# Fitting a minibinder to the strands of Amylibacter thymidylate synthase

The binder covers a face of the target built mostly from beta strands, together with nearby loops and helical residues at one edge. The target is thymidylate synthase from Amylibacter, and the sequence shown may be a single domain of it. The 94-residue minibinder meets this surface with three helices and a loop that pairs with one strand, backbone to backbone.

Target sequence: MTIENKRFFRNQDILATTMDGEVVMMSVDDGTYFSLSSGVGALVWELLETPKSIGELVAAIQQDFEVTTKECESDVRDLLKSLQKQKLVEQEA

Starting binder: MSEEEREARRARLEAIQREMAAQYKAGTPKPSSDYDPEEIVELALEAYSQNKNLNSEMDPAKFVRDLIRGLLRPFLPEEMLEEVEAMAREALNQ

The two are predicted to dock like this:
Amino acid sequence: MTIENKRFFRNQDILATTMDGEVVMMSVDDGTYFSLSSGVGALVWELLETPKSIGELVAAIQQDFEVTTKECESDVRDLLKSLQKQKLVEQEA
Amino acid sequence: MSEEEREARRARLEAIQREMAAQYKAGTPKPSSDYDPEEIVELALEAYSQNKNLNSEMDPAKFVRDLIRGLLRPFLPEEMLEEVEAMAREALNQ
């Protein structure tokens, strides 16, 4: 099973606003609030406006940040795991 | 404030939040002068205290301002929005 090419996407039941590179989010189903401070986390959220694979996310982040591919991929995977745990993003089947 | 009054206030705030979320889900958020600005500020402060910071803690004043301007604004008449923002700044006074 090859999950590296599968894309992640935002849960459509999450309302979000981005101001000055930081994100405030609310789940409309249960009223839980979340936040992403500025940096890679907020950029990942913005990039997921359309479905993206991990490779696409890493490539886009490296346009704005000086990070190695391995470091960036590790950080992206960790962040996506957190976002999935909170049901803020989903992965394609 | 008694425990009964605290519980009633929390229930009122939850009802406001549920109404706003329902309007968002239906795609029909609209301003209402029936909201109490103090309750809107309290809702925003509660949202900050209960939010889940997914990478690092966000500044409280910025979180509350962005929540009000970005997510609550469609529910607030312009005069109320100005009042709510001013009250929130005072409540979070440095």

All structures and changes in binding described here come from a computer model that rates predicted interfaces, not from measurement. Each variant is made from the running best and compared with it, beginning with the starting binder. Edits always refer to binder residues.

## The loop and helix 3 along the strands

What does K52Y do in the binder's loop?

Result: The edit is predicted to be tolerated, and the running best is unchanged. Like Lys52, Tyr52 lies against the target's Thr32 and Phe34 and makes backbone hydrogen bonds with Tyr33 and Ser35. The lysine's hydrogen bond to target Gln86 disappears, so that bond seems dispensable while the backbone pairing holds.

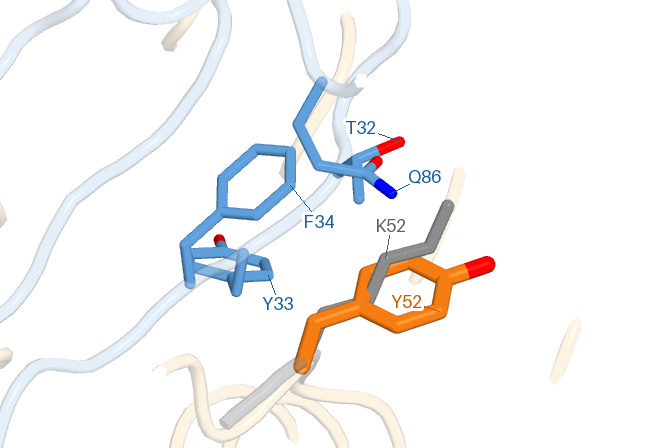
K52Y beside Thr32, Tyr33, Phe34 and Gln86, with the old side chain gray, the new one orange and the target's residues blue. Here and below, any dashes link polar atoms that lie close in one sampled model; only those that persist from model to model count as bonds in the text.

How does K52R + L71K fare, spanning the loop and helix 3?

Result: Computed binding goes down sharply, and the pair is dropped. Leu71 originally rests on the target's Leu15, Ala16, Thr17 and Val24, but the variant cannot be placed reliably, so its contacts are unknown. A positive charge may suit that largely nonpolar patch poorly, though the effect cannot be separated from that of Arg52.

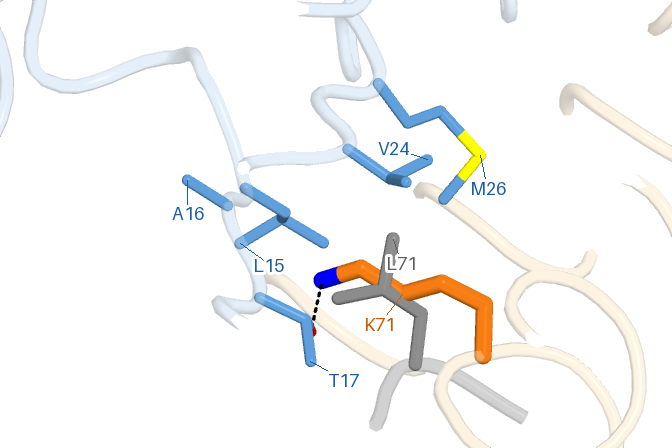
L71K with target residues Leu15, Ala16, Thr17, Val24 and Met26.

What happens with N51V in the loop?

Result: The variant is level with the running best by the score and is not kept. Asn51 touches the target's Tyr33 and hydrogen-bonds to Ser35. Valine cannot make that side-chain bond, but it keeps Tyr33 and adds Phe34, plausibly an even trade of polar for nonpolar contact.

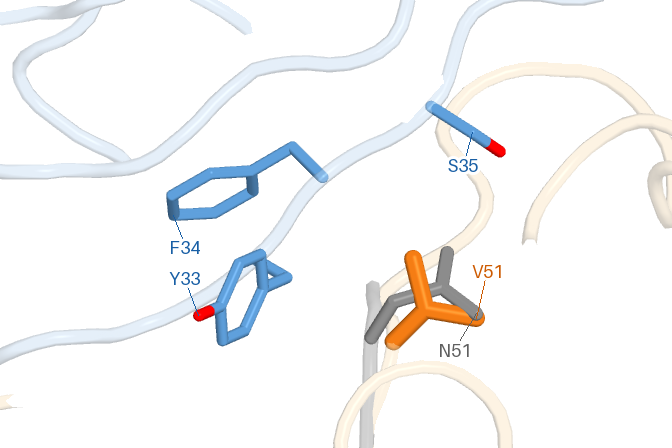
N51V with target residues Tyr33, Phe34 and Ser35.

What is the effect of D66I in helix 3?

Result: Computed binding goes up, and this variant becomes the running best. Asp66 touches only the target's Met19, whereas Ile66 also reaches Glu22 and Val24. A branched hydrocarbon probably suits the methionine and valine better than a carboxylate does, and the edit also removes a negative charge near the acidic Glu22.

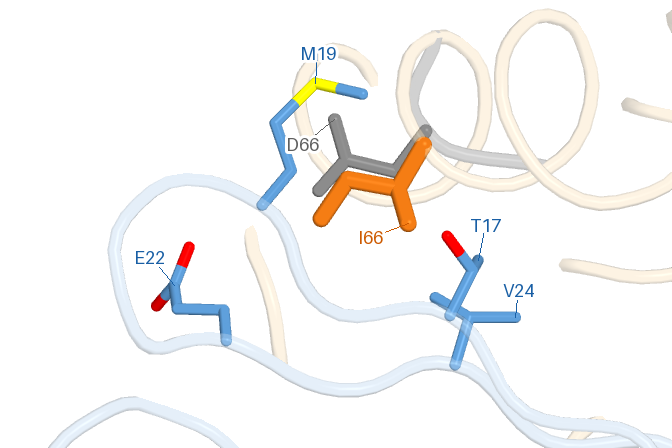
D66I with target residues Thr17, Met19, Glu22 and Val24.

## Helix 1 and the region around the loop

What follows from Y24F in helix 1?

Result: The edit is predicted to be harmless, but it does not displace the running best. Either aromatic ring sits against the target's Leu15, suggesting that the tyrosine hydroxyl adds little. Elsewhere, the binder's Leu54 slips away from target Leu88 at no evident cost.

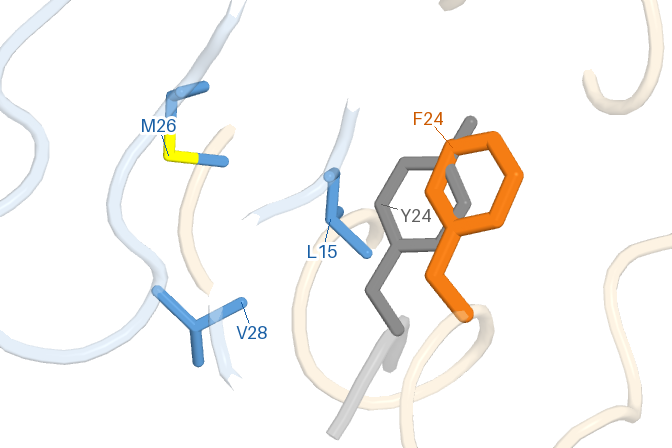
Y24F with target residues Leu15, Met26 and Val28.

How does M58A + F63Y compare, in the loop and helix 3?

Result: This variant is far inferior by the score and is discarded. Met58 leans on the target's Ser35, while the short Ala58 only grazes Ser35 and Ser37. Tyr63 keeps the phenylalanine's contacts with Val24 and Ser35. Nearby, the binder's Asn51 shifts from Tyr33 toward Phe34, Lys52 loses Gln86, and Leu54 loses Leu88. A gap left by the methionine or an awkwardly placed hydroxyl could be responsible, but neither edit is tested alone.

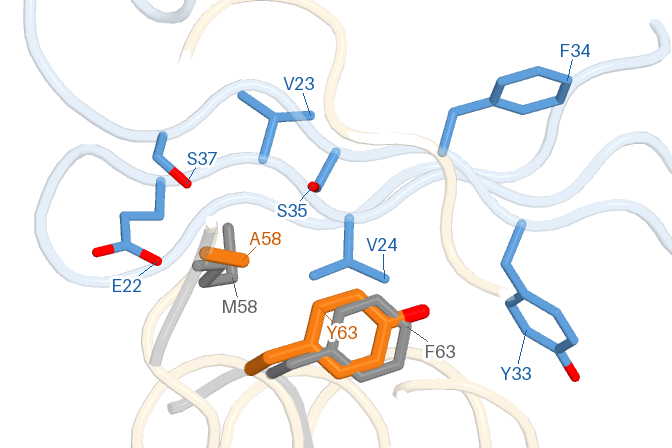
F63Y and M58A with target residues including Glu22, Val24, Tyr33, Ser35 and Ser37.

What does S56V + E57D do in the loop?

Result: Computed binding holds about steady, so the running best stands. Val56 gives up the serine's side-chain hydrogen bond to the target's Ser37 but retains the backbone bond. Residue 57 has only marginal contact with Ser37 as either acid. These side chains appear to contribute little here.

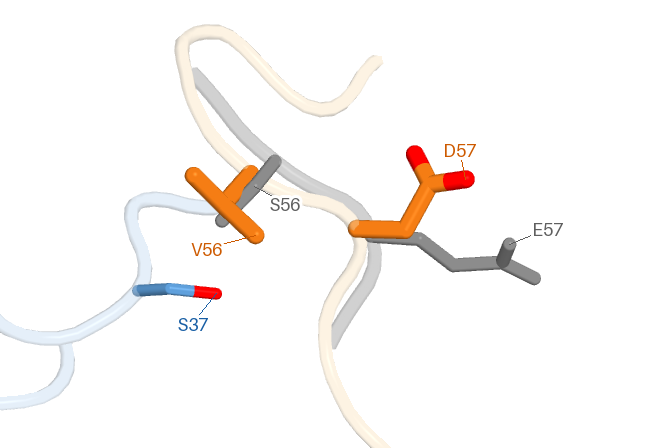
S56V and E57D beside target residue Ser37.

What comes of N51V + N55G, both in the loop?

Result: The pair is predicted to be tolerated and is not carried forward. Val51 exchanges the hydrogen bond to the target's Ser35 for packing against Tyr33, Phe34 and Ser35. Gly55, having no side chain, loses the asparagine's contact with Leu36 and its bond to the Ser37 backbone. The binder's Leu54 also leaves Leu36 and Leu88, so this loop can apparently absorb some rearrangement.

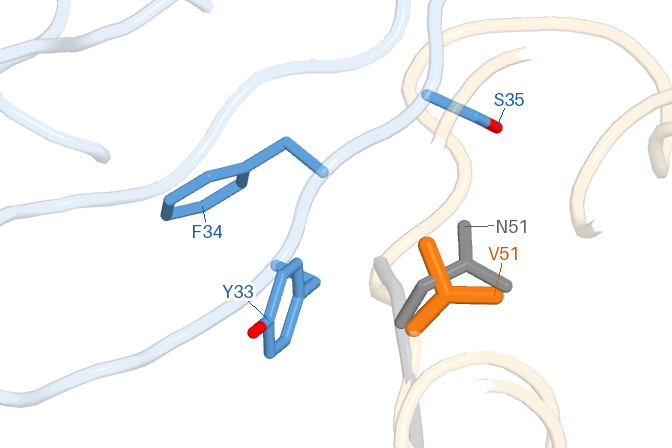
N51V with target residues Tyr33, Phe34 and Ser35.

## Helix 2 beside the target's Tyr33

How does A47M perform in helix 2?

Result: The edit is predicted to be damaging and is set aside. Met47 touches the target's Tyr33, just as the alanine does, and gains no new partner. The binder's Lys52 loses contact with Thr32, while its Tyr24 gains Met26. These small shifts do not clearly explain the decline.

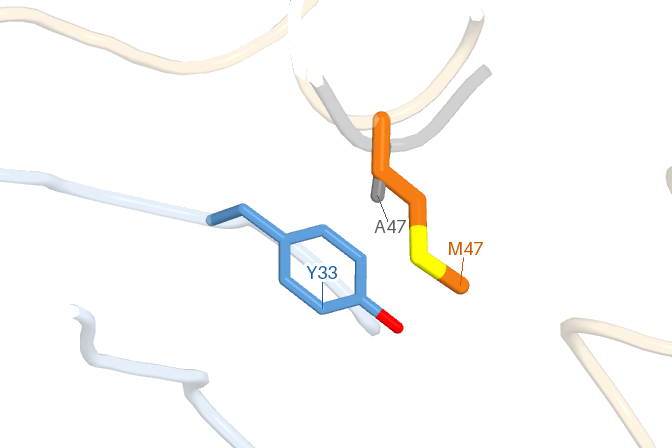
A47M beside target residue Tyr33.

And A47Q, at the same position?

Result: By the score it is about equal to the running best, which keeps Ala47. Gln47 also rests on the target's Tyr33. The binder's Tyr24 gains Met26 and its Leu71 gains Tyr33, while its Gln17 loses a hydrogen bond to the Gly31 backbone. Glutamine is nearly as long as methionine, so size alone is unlikely to account for their different outcomes.

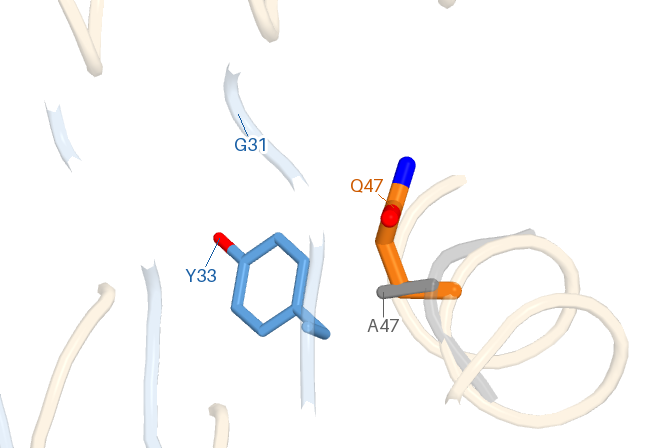
A47Q with target residues Gly31 and Tyr33.

## The loop and the helices on either side

What does L54I + L71E do, in the loop and helix 3?

Result: The variant is superior by the score, and both edits join D66I in the running best. Ile54 keeps the leucine's backbone pairing with the target's Ser35 and its packing against Phe34, Leu36 and Leu88, and extends to Leu83 and Gln86 on a target helix. Glu71 gives up the leucine's packing on Leu15, Ala16 and Thr17, but hydrogen-bonds to the side chain and backbone of Thr17 and touches Val24. The binder's Ile66 also gains Thr17, and its Tyr24 gains Met26. A better fit in the nonpolar pocket, the new polar anchor, or both could explain the gain.

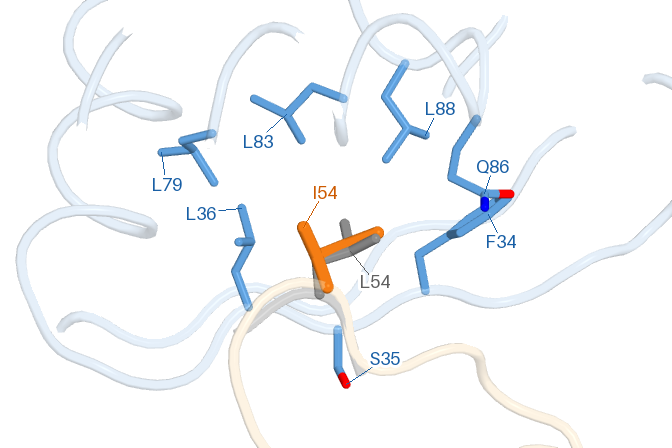
L54I with target residues including Phe34, Leu36, Leu83, Gln86 and Leu88.

What changes with I66V in helix 3?

Result: The edit is predicted to be harmless, and Ile66 stays in the running best. The smaller valine still covers the target's Thr17, Met19 and Val24 but no longer reaches Glu22. The binder's Lys62 loses its salt bridge to Glu22, while its Arg65 forms one with Asp20. Both branched residues fit, suggesting that nonpolar cover of Met19 and Val24 is what counts.

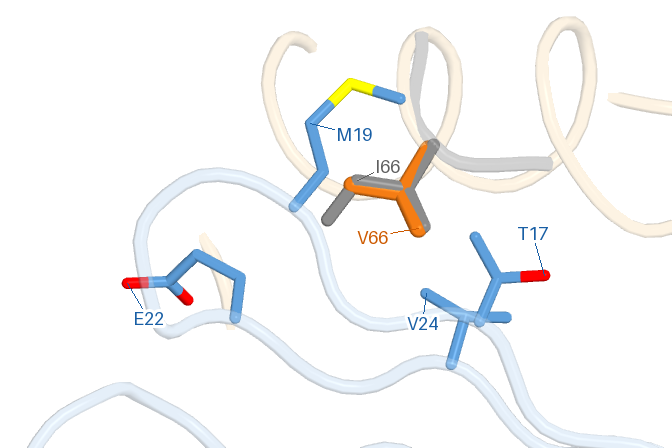
I66V with target residues Thr17, Met19, Glu22 and Val24.

What about K25R in helix 1?

Result: Computed binding hardly moves, and the edit is not adopted. Lys25 forms a salt bridge with Asp29 in a target loop. Arg25 instead lies against Val28 and hydrogen-bonds to its backbone, so the salt bridge looks replaceable.

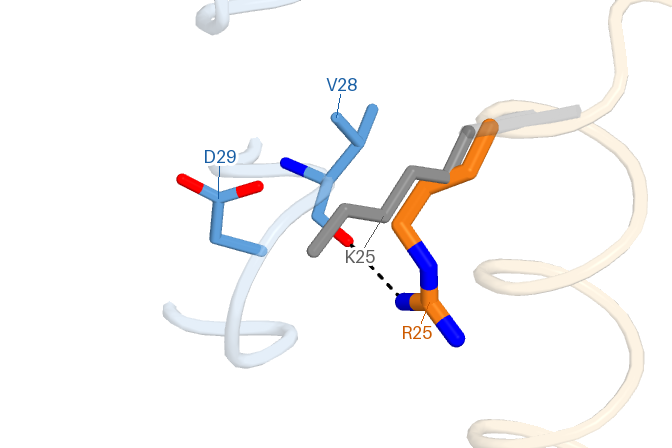
K25R with target residues Val28 and Asp29.

How does I54T turn out in the loop?

Result: The edit is predicted to be harmful, so Ile54 is retained. Thr54 preserves the backbone pairing with the target's Ser35 and adds a hydrogen bond to that backbone. It still touches Leu36 and Leu83, but loses Phe34, Gln86 and Leu88. The extra bond apparently cannot make up for a smaller, more polar side chain in this hydrophobic pocket.

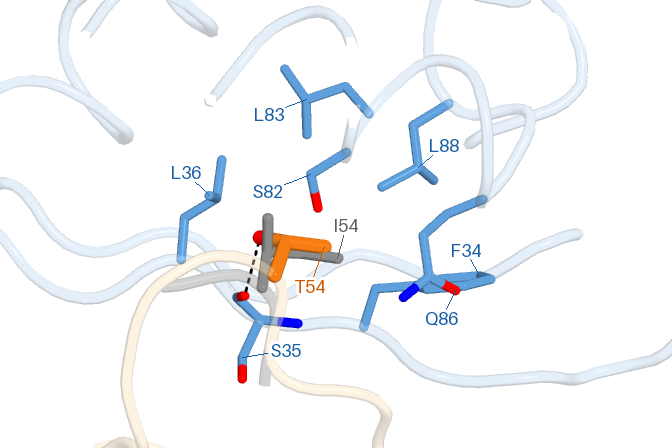
I54T with target residues including Phe34, Ser35, Leu36, Leu83, Gln86 and Leu88.

What does N55A do at the neighbouring loop position?

Result: It is predicted to be tolerated, leaving the running best as it is. Ala55 merely brushes the target's Ser38, without the asparagine's packing on Leu36 and Ser37 or its bond to the Ser37 backbone. The binder's Ser56 also loses its bonds to Ser37, while its Met58 gains contact there. As with the glycine variant, Asn55 seems optional.

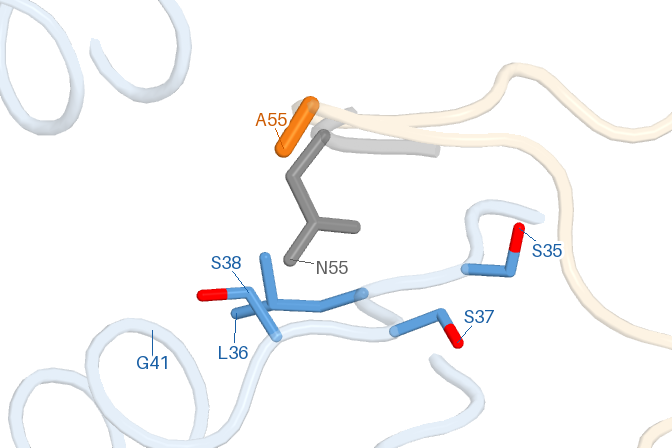
N55A with target residues Ser35, Leu36, Ser37, Ser38 and Gly41.

What is the outcome of E71F in helix 3?

Result: Computed binding goes down, and Glu71 remains. Phe71 spreads across the target's Leu15, Ala16, Thr17, Val24, Met25, Met26 and Tyr33, but cannot make the glutamate's hydrogen bonds to Thr17. Those bonds may be worth more than the broader contact, or the ring may be too bulky to settle well.

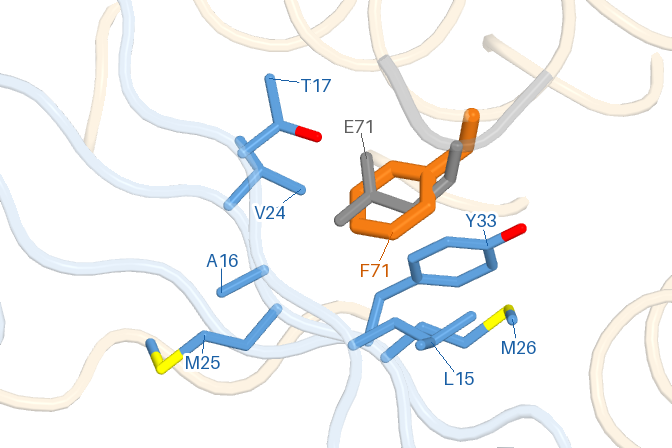
E71F with target residues including Leu15, Thr17, Val24, Met26 and Tyr33.

## The overall best design

The best design carries L54I + D66I + L71E. It is far superior to the starting binder by the score, and its interface is predicted with confidence.

Final binder: MSEEEREARRARLEAIQREMAAQYKAGTPKPSSDYDPEEIVELALEAYSQNKNINSEMDPAKFVRILIRGELRPFLPEEMLEEVEAMAREALNQ

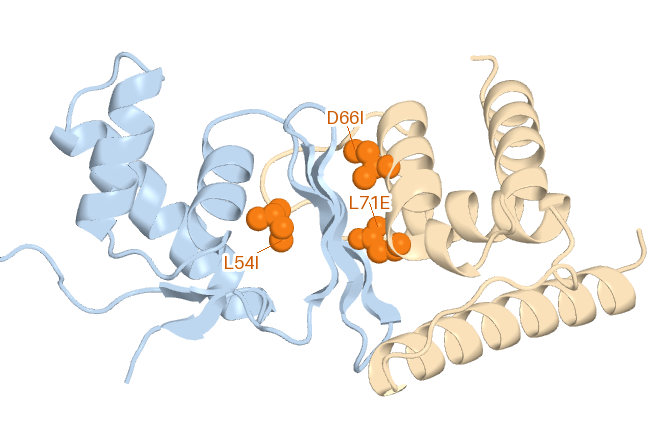
The whole final complex, with the target pale blue, the binder pale orange and the side chains that differ from the start as orange spheres.

## What this target wants from a binder

The predictions favor a loop whose backbone, at binder positions 52 and 54, pairs with the target's Tyr33 and Ser35. Position 54 does best with a sizeable hydrophobic side chain, such as isoleucine, in the pocket lined by the target's Phe34, Leu36, Leu83 and Leu88.

On helix 3, they favor isoleucine or valine at position 66, over the target's Met19 and Val24. At position 71 they favor glutamate, bonded to target Thr17, over phenylalanine, although its advantage over leucine is seen only together with L54I.

Binder positions 24, 25, 51 and 55 to 57 accept the substitutions tried, as does position 52 with tyrosine, and several of their side-chain hydrogen bonds and salt bridges appear expendable. Position 47 accepts alanine or glutamine.

The predictions argue against threonine at 54, aspartate at 66, phenylalanine at 71 and methionine at 47. The largest predicted losses come from K52R + L71K and M58A + F63Y, so both pairs are best avoided, and keeping Met58 and Phe63 is the cautious choice.